# Side-chain replacements in a minibinder against a halobacterial STAS/SEC14 protein

An isoleucine stood where a loop turned into a helix on the target, a STAS/SEC14 domain-containing protein from Halobacteria. Its branched side chain formed part of a hydrophobic patch, together with a methionine, an alanine and a phenylalanine. Several lysines and an accessible stretch of loop backbone lay around it.

Target sequence: MAETERKPESQRAEQEWSLYVEDGVVIAEFPEGMPTERSEFEKVNQRFETLASRPDVHAHLSWLKMDKALSKDVFEKAQEAAKMGLEYDITKWVMVSDGIKNMALRSKISDISGVETNTANTFSEGMEWAQR

Starting minibinder, 65 residues: SPLSPEEVKAVNDRIYLDIAMYGEGAENDPEFQAEMQRVRRAVAEEGDVAAAERFMRRLKERAEQ

Co-folded model of the target and the binder:
Amino acid sequence: MAETERKPESQRAEQEWSLYVEDGVVIAEFPEGMPTERSEFEKVNQRFETLASRPDVHAHLSWLKMDKALSKDVFEKAQEAAKMGLEYDITKWVMVSDGIKNMALRSKISDISGVETNTANTFSEGMEWAQR
Amino acid sequence: SPLSPEEVKAVNDRIYLDIAMYGEGAENDPEFQAEMQRVRRAVAEEGDVAAAERFMRRLKERAEQ
């Protein structure tokens, strides 16, 4: 009876980030409980480059659900990703969050010439802007 | 305004970054966001950089407790 429950339960102690492509946008989901160390964002950037190299993507959405404070290293890694993404024609970056992290991240990404930036409070608003 | 648009942007960007780095536990609080918006308006309309610096200092002090 309990074994017929086909639902794979999530390990709720630690949620992992994920990157994927939807409708020409590289989406990065950063869940509430994810680790935020520099080495974790080095892995994020490796995955981002793989997806950014696809010829069908031209925009990025950062979906910031994490609750922990962000270190200076995280902002540096984000700027590195945006600069590298320009080499693959990723020219639009939208940051999505309920709080202030979207504006903080935008402030660092908007310093990069050639990248158009925006913020949104919901995923669907962010996706709509990213696809324009 | 006594500040240029670039100067206002620079101060606002410092505020956002400090909230992201030191505002854990508070950044989504509506009263905190309202205070942040009042500070932003004081910077934009009055050039009140000192208000922004006091806000950021209080934020860092709270994070260190």

All structures were computed, and every effect on binding was estimated from those models rather than measured.

In the starting model, the binder's first helix laid Tyr16, Leu17, Ile19 and Ala20 across the patch. The following loop brought Glu24 and Glu27 up to target Lys68 and Lys101, respectively, and the second helix reached the isoleucine, target Ile100. Each mutant was made from, and compared with, the best design at that point, here called the template.

## Q33L

Replacing binder Gln33 with leucine improved predicted binding. From the second helix, both side chains rested against target Ile100, so the partner stayed the same while the chemistry changed. Leucine probably suited that hydrocarbon surface better than a polar amide did. This mutant became the template.

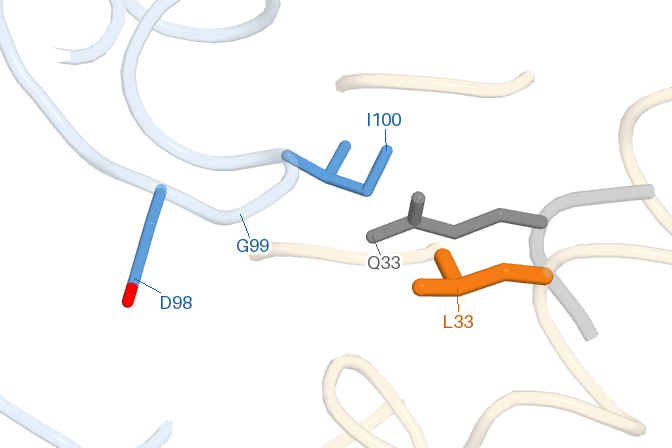
Q33L beside target Asp98, Gly99 and Ile100, with the old side chain in gray, the new one in orange and the target's residues in blue. Each close-up shows one of several predicted models, with close polar atoms joined by dashes; the text follows the consensus of the predictions, so the two can differ.

## Y16I and M21W

Together, Y16I and M21W greatly reduced predicted binding. In the template's first helix, Tyr16 had covered target Ile100, Met103 and Ala104, while Met21 had lain against target Lys72 and Phe75. The mutant could not be placed reliably, so its contacts were unknown. Isoleucine may have lacked the ring's reach, or tryptophan may have been too bulky to stand in for a flexible methionine. Neither replacement was kept.

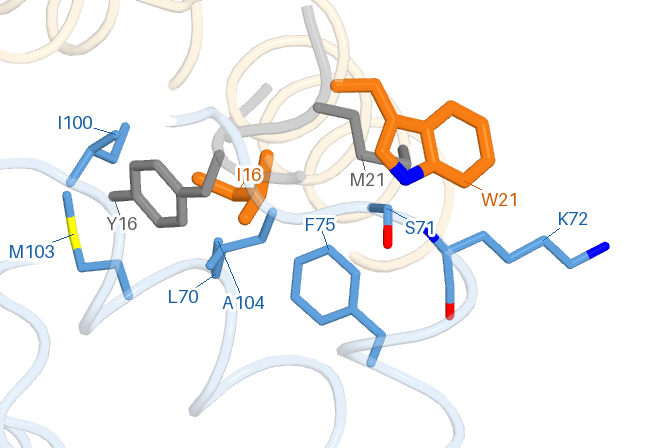
Y16I and M21W with target Leu70, Ser71, Lys72, Phe75, Ile100, Met103 and Ala104.

## M36Q

Predicted binding fell sharply with M36Q. Met36, in the binder's second helix, had leaned on target Ile100, which the glutamine only grazed. The binder's loop contacts also shifted: Glu27 gained hydrogen bonds to the backbone of target Ile100 and Lys101, and Glu24 lost its bond to that of target Ala69. As at position 33, Ile100 seemed to prefer a nonpolar neighbour to an amide. Met36 stayed.

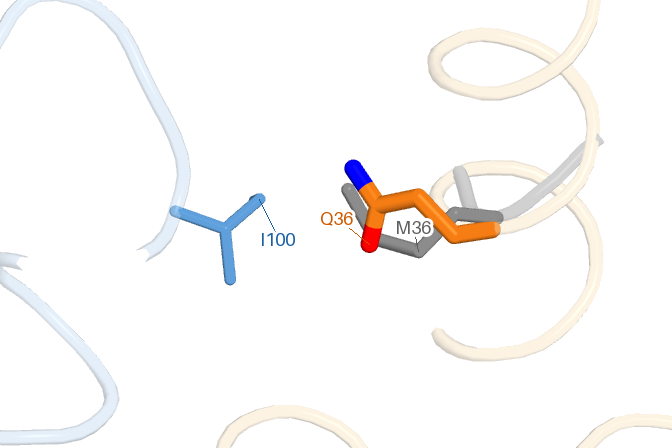
M36Q next to target Ile100.

## D13H

The D13H mutant had reduced predicted binding and was set aside. At this position in the binder's first helix, aspartate and histidine both touched target Ser107, so the contacts did not explain the loss.

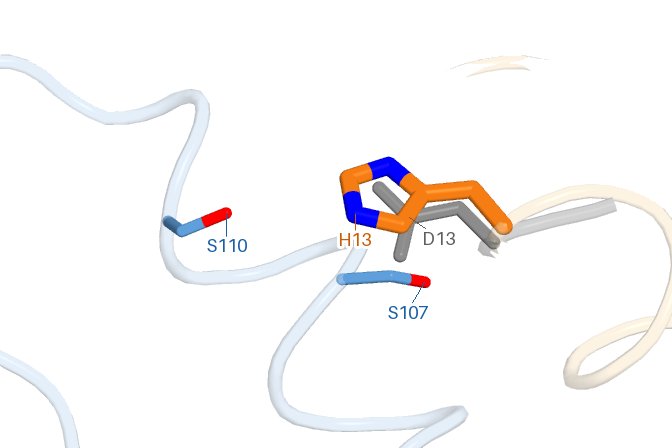
D13H with target Ser107 and Ser110.

## Y16L and E24D

Combining Y16L with E24D reduced predicted binding by a wide margin. Binder Leu16 still met target Met103 and Ala104 but, unlike tyrosine, missed Ile100, and binder Leu33 lost touch with Ile100 too. In the binder's loop, Asp24 kept the hydrogen bond to the backbone of target Ala69 but gave up the glutamate's packing against Lys68 and Ala69. Both side chains had been shortened, and either loss of reach could have mattered. The template was retained.

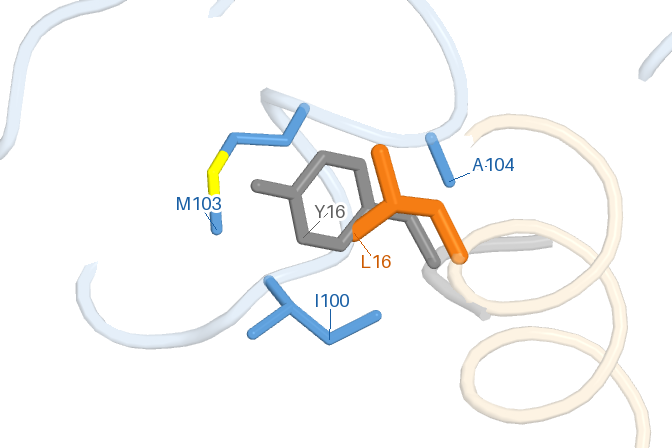
Y16L with target Ile100, Met103 and Ala104.

## Y16F and A20L

With Y16F and A20L, predicted binding was greatly reduced, and no dependable arrangement of the complex emerged. Binder Ala20 had sat against target Phe75, close enough to the target for a backbone-to-backbone hydrogen bond with Leu70. Leucine could have obstructed that approach. Phenylalanine at position 16 preserved the ring and removed only the hydroxyl, but its share of the loss could not be separated out. Both replacements were dropped.

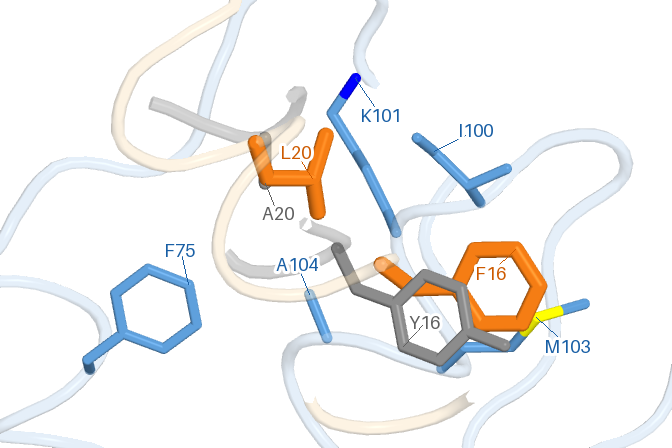
A20L and Y16F among target Phe75, Ile100, Lys101, Met103 and Ala104.

## E7T

E7T left predicted binding essentially unchanged. Neither glutamate nor threonine made a lasting contact with the target from this early position in the binder's first helix, which was probably why removing the charge mattered so little. The template kept Glu7.

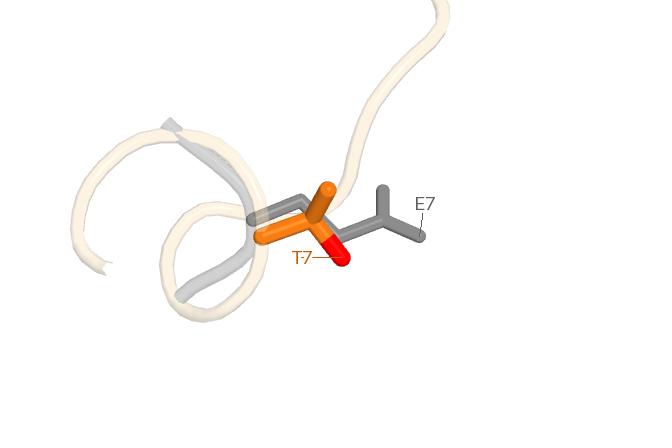
E7T, with no target residue near enough to be drawn.

## M21R and E27W

A large reduction in predicted binding followed M21R and E27W. The first put a positive charge where binder Met21 had touched target Lys72 and Phe75. The second removed the carboxylate through which Glu27, in the binder's loop, had formed a salt bridge with target Lys101. Either could have been unfavorable among these lysines, but the mutant's placement was too uncertain to show how. The pair was not carried forward.

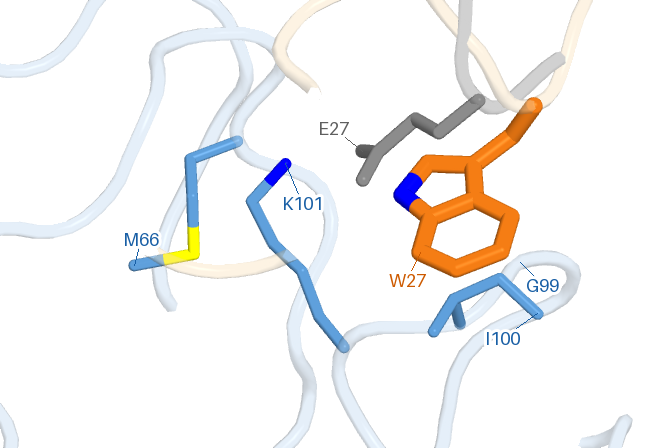
E27W laid onto the earlier design's pose, with target Met66, Gly99, Ile100 and Lys101.

## D13G

Predicted binding was about the same after D13G. Glycine retained only a trace of the aspartate's contact with target Ser107, and binder Glu24 lost its packing against target Ala69. The aspartate therefore seemed to contribute little, suggesting that histidine had suffered from something it introduced, perhaps bulk. Asp13 remained in the template.

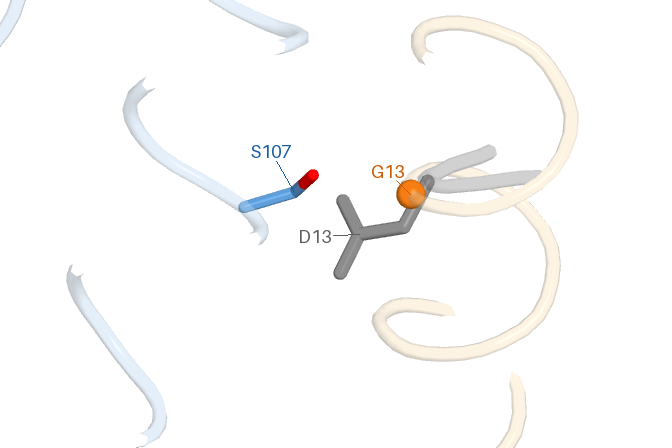
D13G beside target Ser107.

## L17E

L17E strongly reduced predicted binding. Leu17, in the binder's first helix, had nestled among target Phe75, Ala104 and Lys108. Glutamate stayed against Lys108, formed a salt bridge with it and hydrogen-bonded to target Ser107, but it left Phe75 and Ala104. Farther away, binder Glu24 lost its hold on target Ala69, and binder Leu33 parted from target Ile100. The new polar interactions apparently could not repay the lost hydrophobic contact, and the mutant was discarded.

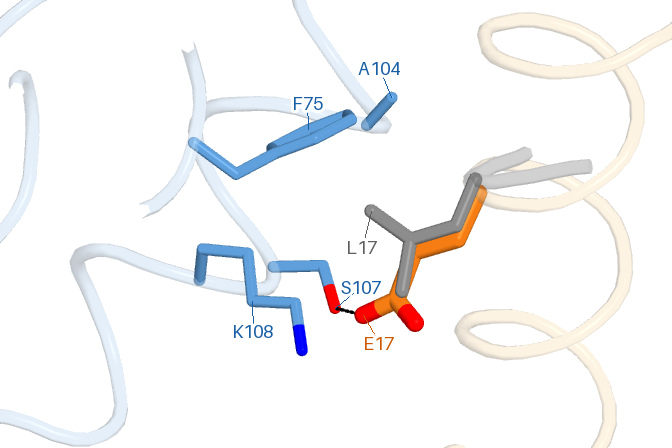
L17E with target Phe75, Ala104, Ser107 and Lys108.

## A20W

On its own, A20W reduced predicted binding drastically, leaving no trustworthy model of the interface. Binder Ala20 had fitted against target Phe75 while its backbone bonded to target Leu70, and so close an approach probably left no room for an indole ring. This also made crowding a more plausible reading of the earlier mutant containing A20L. Alanine was retained.

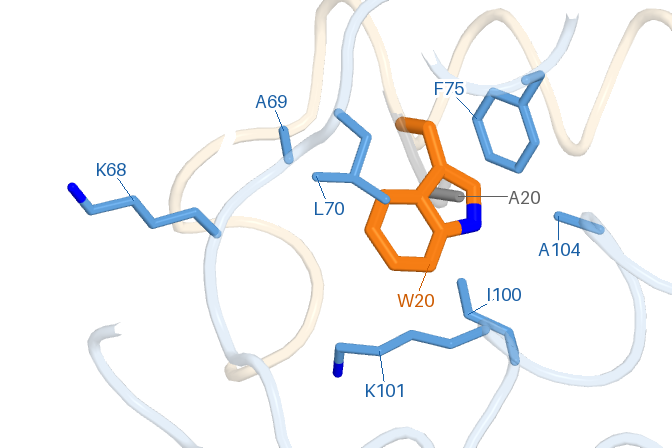
A20W with target Lys68, Ala69, Leu70, Phe75, Ile100, Lys101 and Ala104.

## M21W and E24Q

The mutant carrying M21W and E24Q showed much reduced predicted binding and was not kept. It could not be positioned with any certainty, so it was unclear what became of binder Met21's contacts with target Lys72 and Phe75, or binder Glu24's with target Lys68 and Ala69. Every mutant that replaced Met21 had fared badly, but each carried a second replacement, so the evidence for methionine was only circumstantial.

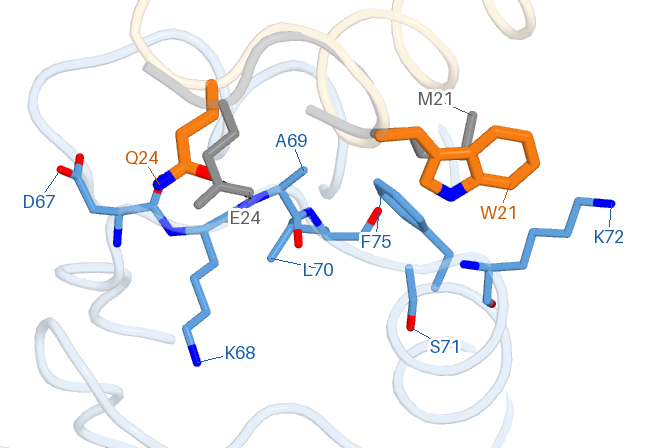
M21W and E24Q alongside target Asp67 through Lys72 and Phe75.

## L17V

With L17V, predicted binding improved. Valine touched the same target residues as leucine had: Phe75, Ala104 and Lys108. In addition, binder Ala20 now nestled against target Leu70, and binder Glu27 gained a hydrogen bond to the backbone of target Ile100. A smaller side chain that, unlike glutamate, remained nonpolar may have let the helix settle more snugly. This mutant, carrying Q33L and L17V, became the template.

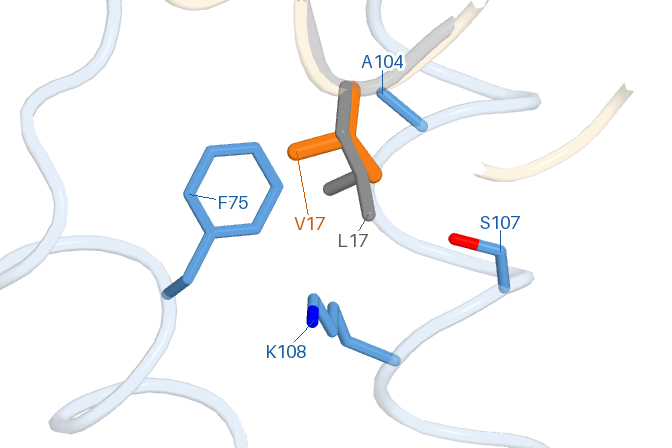
L17V with target Phe75, Ala104, Ser107 and Lys108.

## E24P

Putting proline in place of binder Glu24 reduced predicted binding. Proline still touched target Ala69 but lost both the hydrogen bond to its backbone and the contact with target Lys68. The short ring offered no side-chain hydrogen-bonding group, a likely reason for the loss, and it may also have constrained the binder's loop. Glu24 stayed.

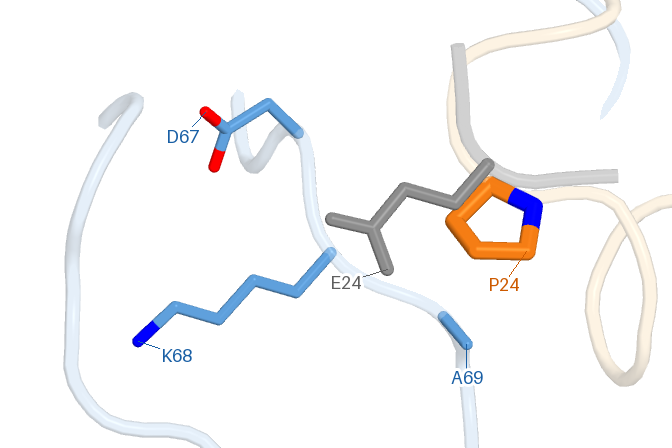
E24P facing target Asp67, Lys68 and Ala69.

## E7Q and N28K

Together, E7Q and N28K improved predicted binding. Asn28, in the binder's loop, had bonded to the backbone of target Gly99 in the starting design but had no persistent partner in the current template. Lysine reached target Asp98, lying against it and forming a salt bridge. Binder position 7 made no stable contact before or after. The salt bridge was thus a plausible explanation, although neither replacement was tested alone. Both entered the template.

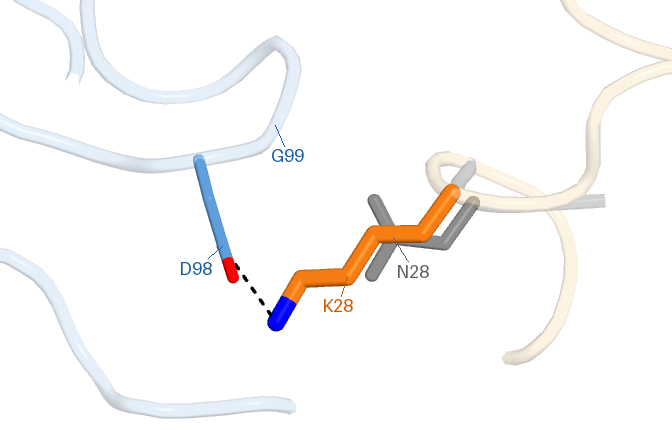
N28K with target Asp98 and Gly99.

## E24D

Predicted binding was reduced by E24D, and the template stood. Binder Asp24 preserved the charge and the hydrogen bond to the backbone of target Ala69 but no longer lay against target Lys68. Added contacts from binder Glu27 to target Ile100 and the Lys101 backbone did not make up the difference. Since proline had also lost Lys68, glutamate's length appeared to matter. The drop was smaller than when E24D came with Y16L, hinting that Y16L had a cost of its own, though the templates differed.

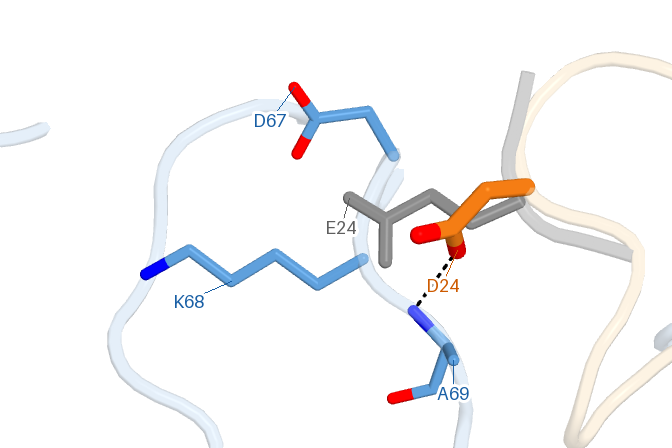
E24D facing target Asp67, Lys68 and Ala69.

## The design with E7Q, L17V, N28K and Q33L

The best design carried these four replacements, and its predicted binding was greatly improved over the start, with a confidently modelled interface.

Final sequence: SPLSPEQVKAVNDRIYVDIAMYGEGAEKDPEFLAEMQRVRRAVAEEGDVAAAERFMRRLKERAEQ

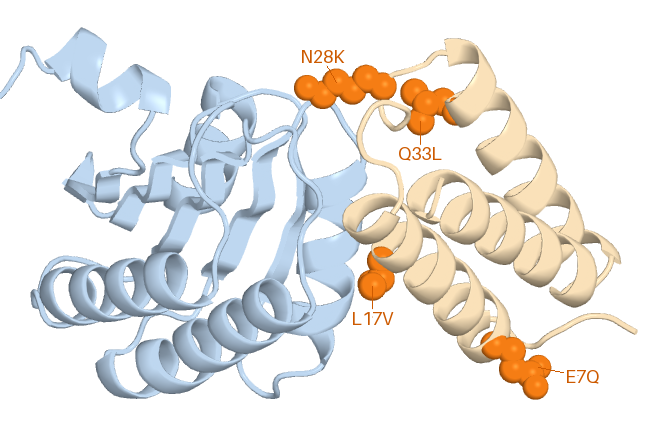
The whole final complex, with the target in pale blue, the binder in pale orange and the side chains that differ from the start as orange spheres.

## What the target wanted from a binder

The predictions favored a nonpolar surround for target Ile100, supplied by binder Leu33 and Met36 along with Tyr16 and Ile19. Glutamine did worse at both 33 and 36. Near target Phe75, they favored compact hydrophobic residues: valine over leucine at binder position 17, and alanine at 20, where the two backbones met. Binder Tyr16 and Met21 looked worth keeping, though they were only ever replaced in double mutants, and Ile19 went untested.

In the binder's loop, the favored design had a full-length glutamate at 24 for target Lys68 and Ala69, a glutamate at 27 for target Lys101 and a lysine at 28 for target Asp98. Of these, only position 24 was tested alone. Binder position 7 tolerated change, and position 13 could do without a side chain. The models argued against histidine at 13, a negative charge at 17, bulk at 20 and a shorter side chain at 24.